A nanobody against a RelE/ParE family toxin

Our target was a RelE/ParE family toxin from a type II toxin-antitoxin system of Thermodesulfobacteriota, or possibly one domain of it. The site was largely helical, with contributions from loops and a strand, and it mixed lysines with aromatic and aliphatic side chains.

The target sequence was: MKKVIFYETMAGKSPVEDFLDSLSSKQAQKAAWVFCLIEELQIVPTKYLKKLVDTDDIWEVRIDFANDIFRFLGFFDGAELIILNHSCPKTILQ

The starting nanobody was: DVQLQESGGGLVQAGGSLRLSCAASGSIFLLEEIGWWRQAPGKEREFVARIDFLNETDLADSVKGRFTISIDSAENTLALQMNRLKPEDTAVYYCFAKLGREYWGQGTQVTVSS

Co-folded model of the target and the binder:
């Protein structure tokens, strides 16, 4: 069973959690649901979780809601998926 | 893969009621949506009702006020309560789910006699 962990800085800040807190209620519910899918399913559809080619085993969590596109980057440490940051299709770097 | 099994179809007189059930192989709450479509002889399959992961429901205009869609979490089943049935509701009713791709049950026949 996988577990999703949001990265925290030494000061206790989590950029991913801060971003999630900025979302509308429905956007946040969709995101939470996708993370629940990742934790509960052995095989997660690539629509929601995909390993990025030509990277050092970086994974992308993919969340689409209406016309909004959210991407979160992370890596696995054993069964833990550590989410480092978010990215938007209109913004290459976060 | 999601497996869906419908039950509860049958013959009923106009004005009567029927309750359809759909059992799912995995947790219904992990589906993007789950719902009902129907197909009358010689017609295309048409949307009836759906409920999504946010527990928001949508019903076709032709059934609003007569049909109610719900989930029984304890049984992990989807239900369609059909009231004030009309002969035009006669069709094969299919359970439908989406998780990445679309999944369909085999269908259950509902026949409404006048």
């Amino acid at each position: 069973m996988k577990k999703v962990i949001f990265y925290e800085t030494m000061a206790g800040k989590s950029p991913v959690e801060d971003f999630l807190d900025s979302l509308s209620s429905k956007q946040a519910q969709k995101a939470a649901w996708v993370f629940c899918l990742i934790e509960e399913l052995q095989i997660v559809p690539t629509k929601y979780l995909k390993k990025l080619v030509d990277t050092d085993d970086i994974w992308e969590v993919r969340i689409d809601f209406a016309n909004d596109i959210f991407r979160f980057l992370g890596f696995f440490d054993g069964a833990e998926l550590i989410i480092l940051n978010h990215s938007c299709p209109k913004t290459i770097l976060q | 893969d999601v497996q869906l099994q419908e039950s509860g179809g049958g013959l009923v007189q106009a004005g009567g009621s029927l309750r359809l059930s759909c059992a799912a192989s995995g947790s219904i709450f992990l589906l993007e949506e789950i719902g009902w479509w129907r197909q009358a002889p010689g017609k295309e399959r048409e949307f009836v009702a759906r409920i999504d992961f946010l527990n928001e429901t949508d019903l076709a205009d032709s059934v609003k006020g007569r049909f109610t869609i719900s989930i029984d979490s304890a049984e992990n089943t989807l239900a369609l309560q059909m009231n004030r049935l009309k002969p035009e509701d006669t069709a094969v009713y299919y359970c439908f789910a989406k998780l990445g791709r679309e999944y369909w049950g085999q269908g259950t026949q509902v026949t409404v006699s006048s």

Numbering ran sequentially along each chain, without an antibody scheme. All structures came from modelling, and all effects on binding were computed from them rather than measured.

At the start, the nanobody's CDR1 met the toxin's Trp33, Leu37, Glu40, Lys47 and Tyr48. CDR2 lay against Lys26, Gln29, Lys30 and Trp33, and CDR3 reached Leu37 and Lys47. Each design was built on the current lead, the best so far, and compared with it.

Design 1 carried F53L/L54G, in CDR2. The nanobody's Phe53 had rested on target Lys30 and Trp33, and its Leu54 on target Lys26 and Gln29. Predicted affinity decreased sharply, and no reliable binding pose emerged. Shrinking both side chains probably removed too much packing surface, though their effects could not be separated.

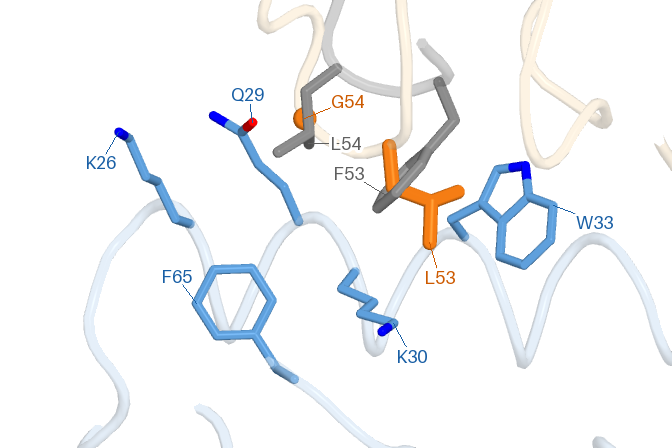
F53L/L54G, with old side chains in gray, new ones in orange, and target Lys26, Gln29, Lys30, Trp33 and Phe65 in blue. The close-ups each come from a single predicted structure, whose polar contacts are dashed; the description keeps to bonds found in a majority of the models.

Design 2, F53Y/L54F, changed the same pair facing the toxin's helix. It was predicted to be about neutral, so the current lead stayed. Tyr53 kept the old packing and hydrogen-bonded to target Lys30, which Phe54 now also touched. However, the nanobody's Leu30 and Leu99 lost contact with target Leu37, perhaps cancelling the gains.

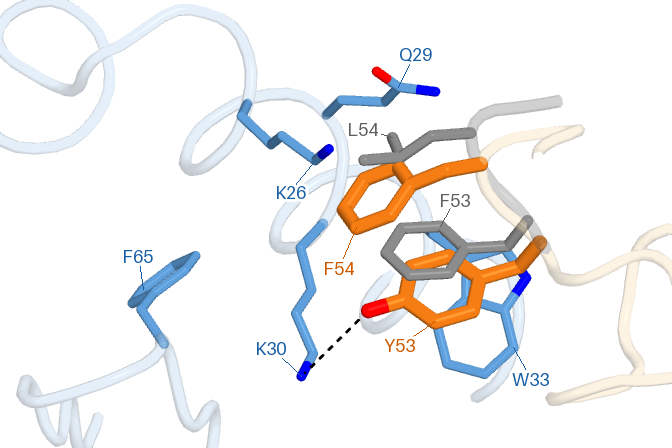
F53Y/L54F beside target Lys26, Gln29, Lys30 and Trp33.

Design 3, F53W/L54W, put tryptophans at both of these helix contacts. It ranked lower. Trp53 stayed on target Lys30 and Trp33, but Trp54 traded Lys26 and Gln29 for Lys30 and Phe65, and the nanobody's Glu32 came away from Trp33. Together, the large rings may have crowded the interface.

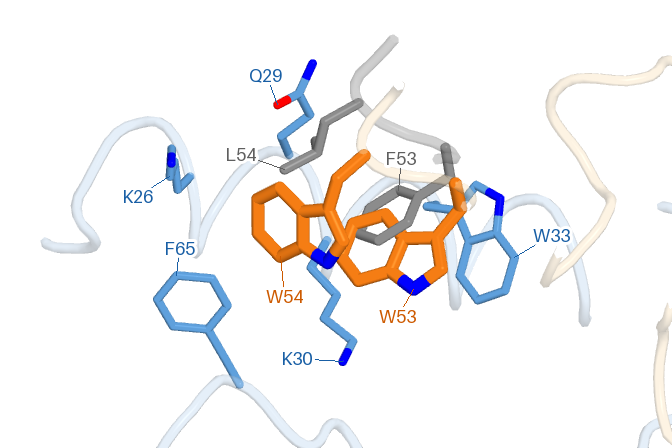
F53W/L54W with target Lys30, Trp33 and Phe65.

Design 4 introduced L31D in CDR1, where the leucine had only grazed target Trp33. It was predicted to bind far worse and could not be placed with confidence. So faint a contact did not explain the loss; possibly Leu31 supported the shape of its own loop.

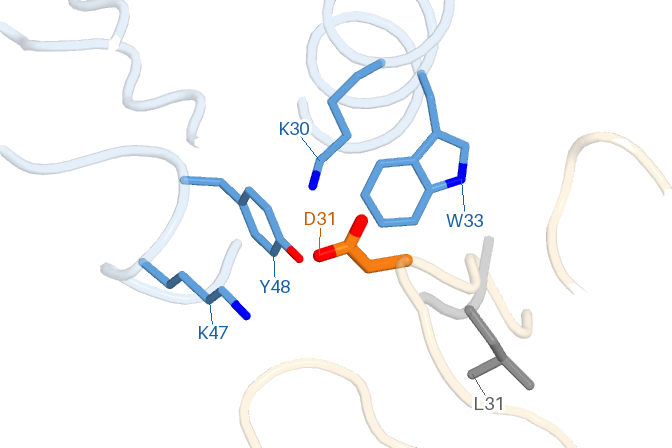
L31D laid onto the earlier pose, near target Lys30, Trp33, Lys47 and Tyr48.

Design 5 was F29L/L54N. In CDR1, Phe29 had made a backbone hydrogen bond to target Trp33, while Leu54 had leaned on target Lys26 and Gln29. The pair was predicted to be deleterious. Leu29 kept the bond, but Asn54 retained only Gln29. Elsewhere, the nanobody's Leu30 lost target Leu37 and its Leu99 gained target Pro45. Polar asparagine may have covered the hydrocarbon stem of Lys26 poorly.

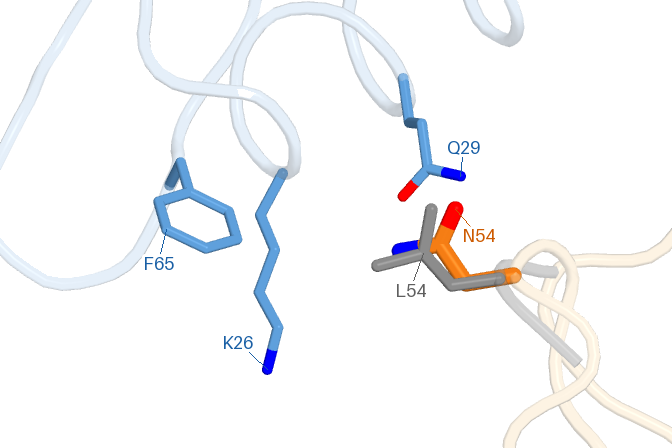
L54N beside target Lys26, Gln29 and Phe65.

Design 6, L99W, enlarged a CDR3 residue that had sat against target Leu37. It ranked far lower, with no dependable pose. Tryptophan was plausibly too bulky for that space.

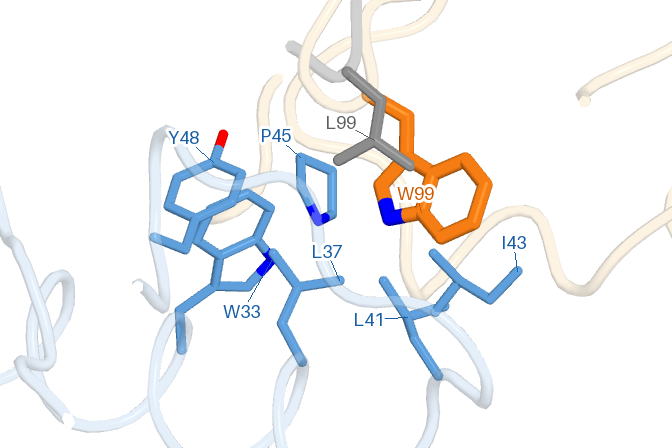
L99W among target Trp33, Leu37, Leu41, Pro45 and Tyr48.

Design 7, F53L/L99E, replaced the ring on target Lys30 and Trp33 and the leucine on target Leu37. Predicted affinity decreased steeply, and the binding mode was uncertain. Losing the ring, placing a charge beside a hydrophobic patch, or both could have been responsible.

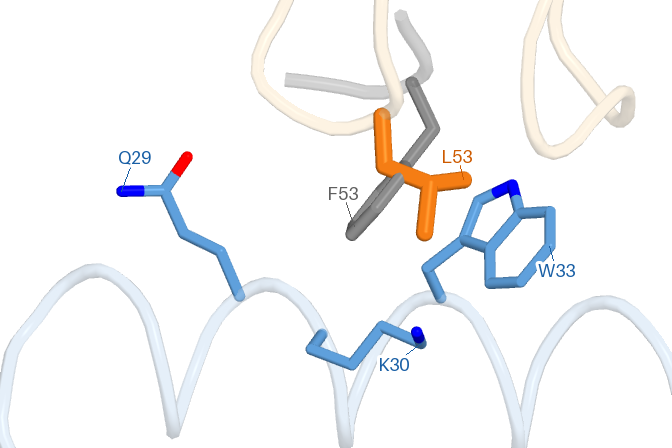
F53L laid onto the earlier pose, with target Gln29, Lys30 and Trp33.

Design 8, F29L/L99Q, altered the residue whose backbone bonded to target Trp33 and the one touching target Leu37. It was predicted to bind better and became the current lead, carrying both mutations forward. Leu29 preserved the bond, while Gln99 only brushed target Leu37, Leu41, Pro45 and Tyr48. The nanobody's Gly100 gained a backbone hydrogen bond to Tyr48, and its Glu32 lost a salt bridge to target Lys47. CDR3 may have settled more favorably, but neither mutation was tested alone.

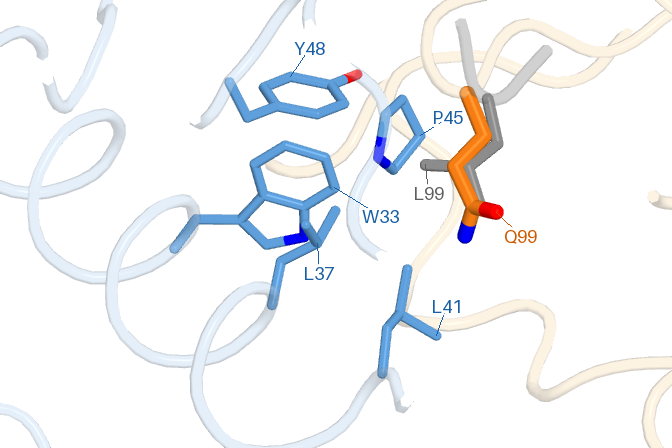
L99Q among target Leu37, Leu41, Pro45 and Tyr48.

Design 9, E56D, shortened the CDR2 acid that formed a salt bridge with target Lys26. It was predicted to bind much more weakly. Yet Asp56 kept that bridge, and the nanobody's Glu32 regained its own with target Lys47. The contacts left this result unexplained.

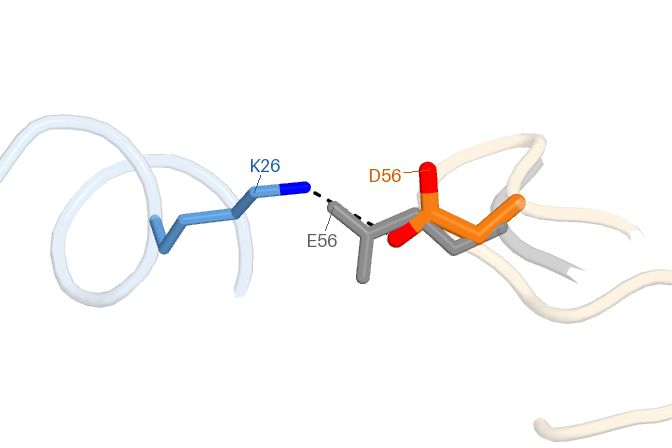
E56D opposite target Lys26.

Design 10 was L29Y/F53D. In the current lead, Leu29 bonded through its backbone to target Trp33, and Phe53 lay against target Lys30, Trp33 and Phe65. The design ranked far lower and gave no trustworthy pose. Aspartate might seem suited to a neighboring lysine, but probably could not replace the ring's packing. Tyr29 may also have contributed.

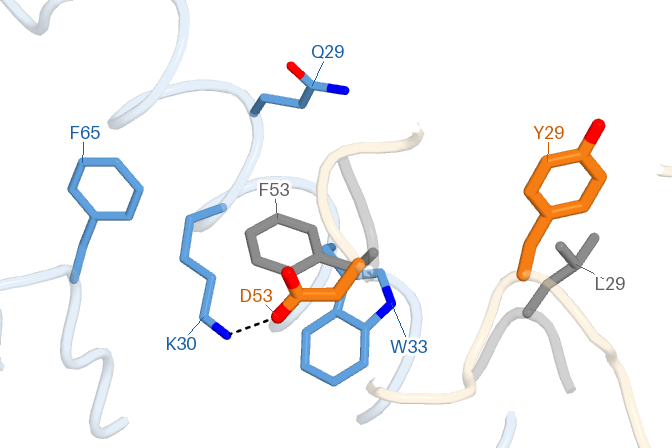
L29Y/F53D with target Gln29, Lys30, Trp33 and Phe65.

Design 11 made E32D in CDR1. By now Glu32 formed a salt bridge with target Lys30, rested on Trp33 and hydrogen-bonded to Tyr48. Predicted affinity decreased. Asp32 held on to Lys30 and Trp33 but lost the bond to Tyr48, presumably because it was a methylene too short.

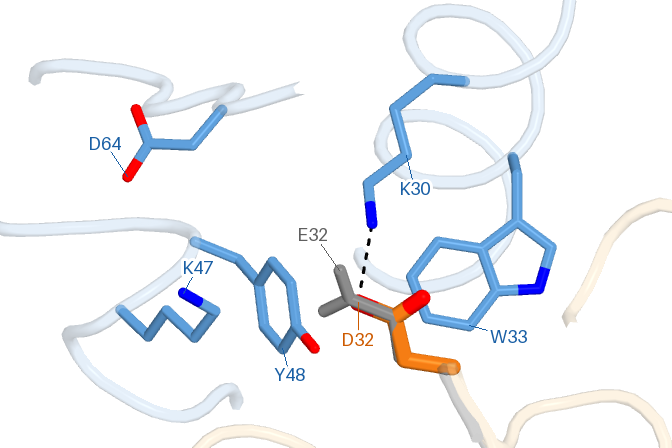
E32D near target Lys30, Trp33, Lys47 and Tyr48.

Design 12, G100W, added a side chain where the CDR3 backbone bonded to target Tyr48. It was predicted to bind worse. Trp100 lay on target Pro45 and Lys47, the nanobody's Gln99 engaged Lys47 and Tyr48, and its Glu32 bridged to Lys47, but the original backbone bond vanished. That bond, or glycine's conformational freedom, apparently outweighed the added contacts.

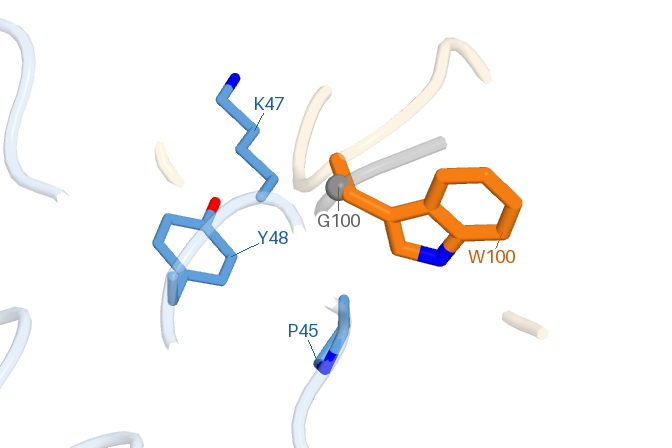
G100W beside target Pro45, Lys47 and Tyr48.

Design 13, L30T/E32N, changed the CDR1 leucine touching target Glu40 and the glutamate engaging target Lys30, Trp33 and Tyr48. This was predicted to be strongly deleterious, and no convincing complex formed in the model. Neutral asparagine could not make a salt bridge and threonine offered less hydrophobic surface, so either may have mattered.

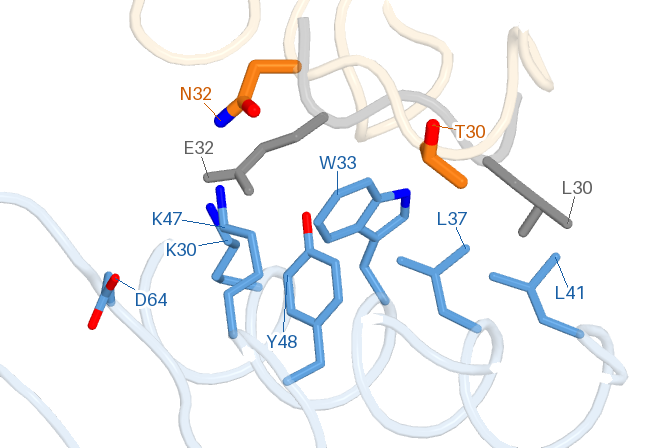
L30T/E32N with target Lys30, Trp33, Leu37 and Tyr48.

Design 14, L29G, removed the side chain from a residue that met target Trp33 through its backbone. It ranked far lower. The hydrogen bond survived, and the nanobody's Glu32 added a salt bridge to target Lys47, so the contacts offered no explanation. Glycine may have left CDR1 too flexible.

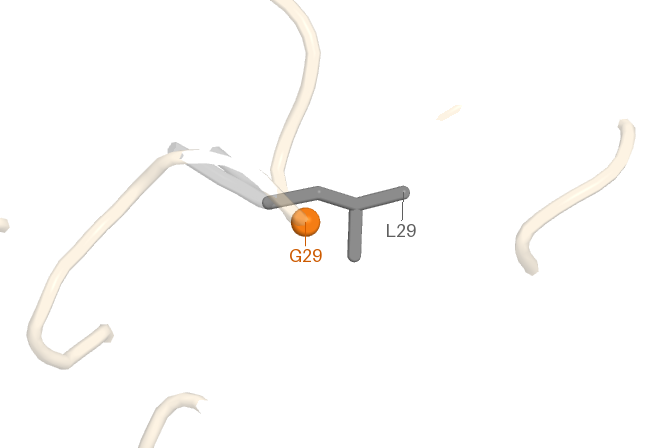
L29G, with no target residue close enough to draw.

Design 15 introduced K98Y in CDR3. Lys98 had no consistent target contact, although in the starting design it had sat near the like-charged target Lys47. Predicted affinity increased, and this became the current lead. Tyr98 lay against Lys47, likely replacing a possible repulsion with a ring suited to the lysine's long side chain.

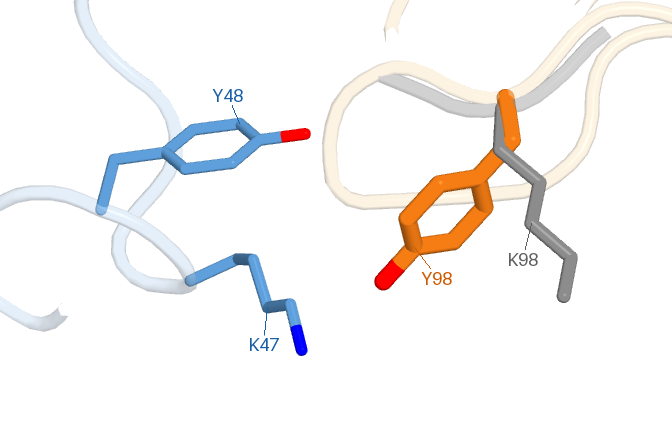
K98Y beside target Lys47 and Tyr48.

Design 16, L29W/G100E, changed the residues whose backbones bonded to target Trp33 and Tyr48, respectively. It was predicted to bind far more weakly, with no credible pose. Extra bulk in CDR1 or the loss of glycine in CDR3 could have distorted the loops.

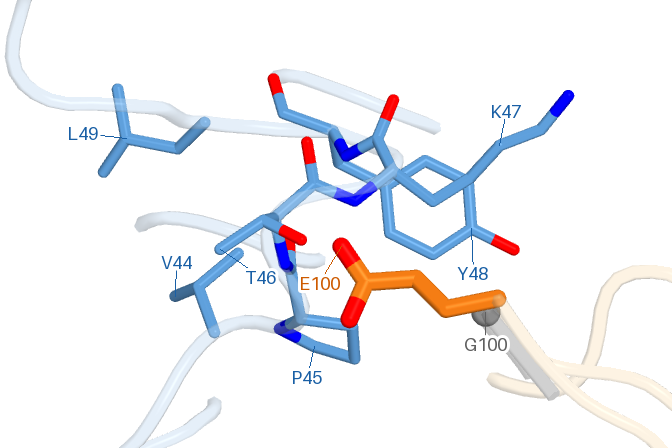
G100E laid onto the earlier pose, near target Pro45, Lys47 and Tyr48.

Design 17, L54D, put an acid where the CDR2 leucine had nestled against target Lys26, Gln29 and Phe65. Predicted affinity decreased greatly, and the nanobody could not be positioned reliably. Despite the nearby lysine, this spot seemed to need hydrophobic packing more than an opposite charge.

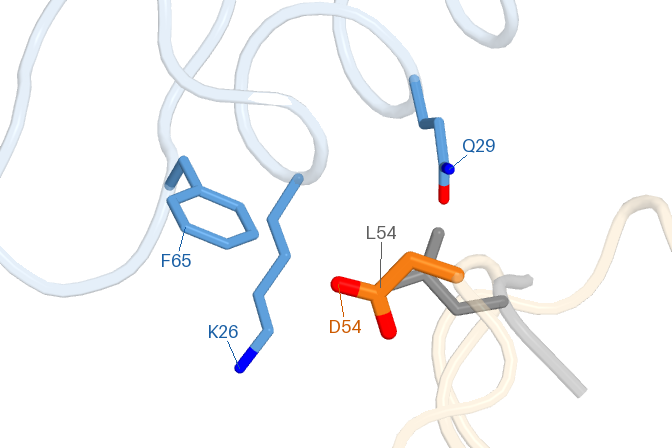
L54D with target Lys26, Gln29 and Phe65.

The best overall was design 15, carrying F29L/K98Y/L99Q. It ranked far higher than the start, and its interface was predicted with moderate confidence.

Its sequence was: DVQLQESGGGLVQAGGSLRLSCAASGSILLLEEIGWWRQAPGKEREFVARIDFLNETDLADSVKGRFTISIDSAENTLALQMNRLKPEDTAVYYCFAYQGREYWGQGTQVTVSS

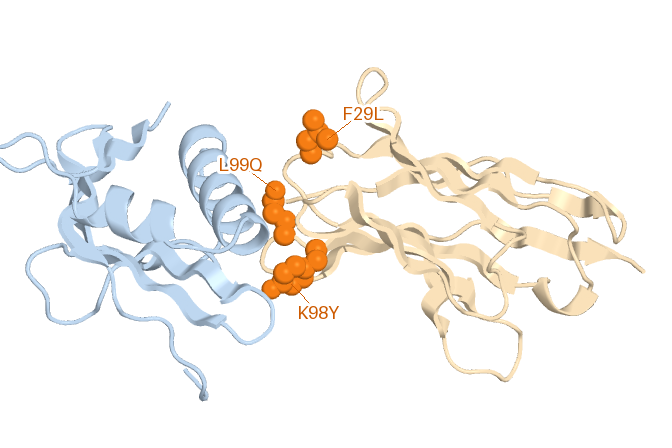
The final complex, with the target pale blue, the nanobody pale orange and the F29L/K98Y/L99Q side chains as orange spheres.

So what did this target want from a binder? In CDR2, the predictions favored phenylalanine, or perhaps tyrosine, at 53 over target Lys30 and Trp33, a moderately sized hydrophobic residue at 54, and glutamate at 56 facing target Lys26. In CDR1, they favored Glu32, long enough to reach target Tyr48, and keeping the leucines at 29, 30 and 31. In CDR3, they favored tyrosine at 98 against target Lys47, glutamine at 99 when paired with Leu29, and glycine at 100, with its backbone bond to Tyr48. They argued against shortening the glutamates at 32 and 56, placing glycine at 29 or tryptophan at 99 or 100, and swapping hydrophobic residues for acids, even beside the toxin's lysines.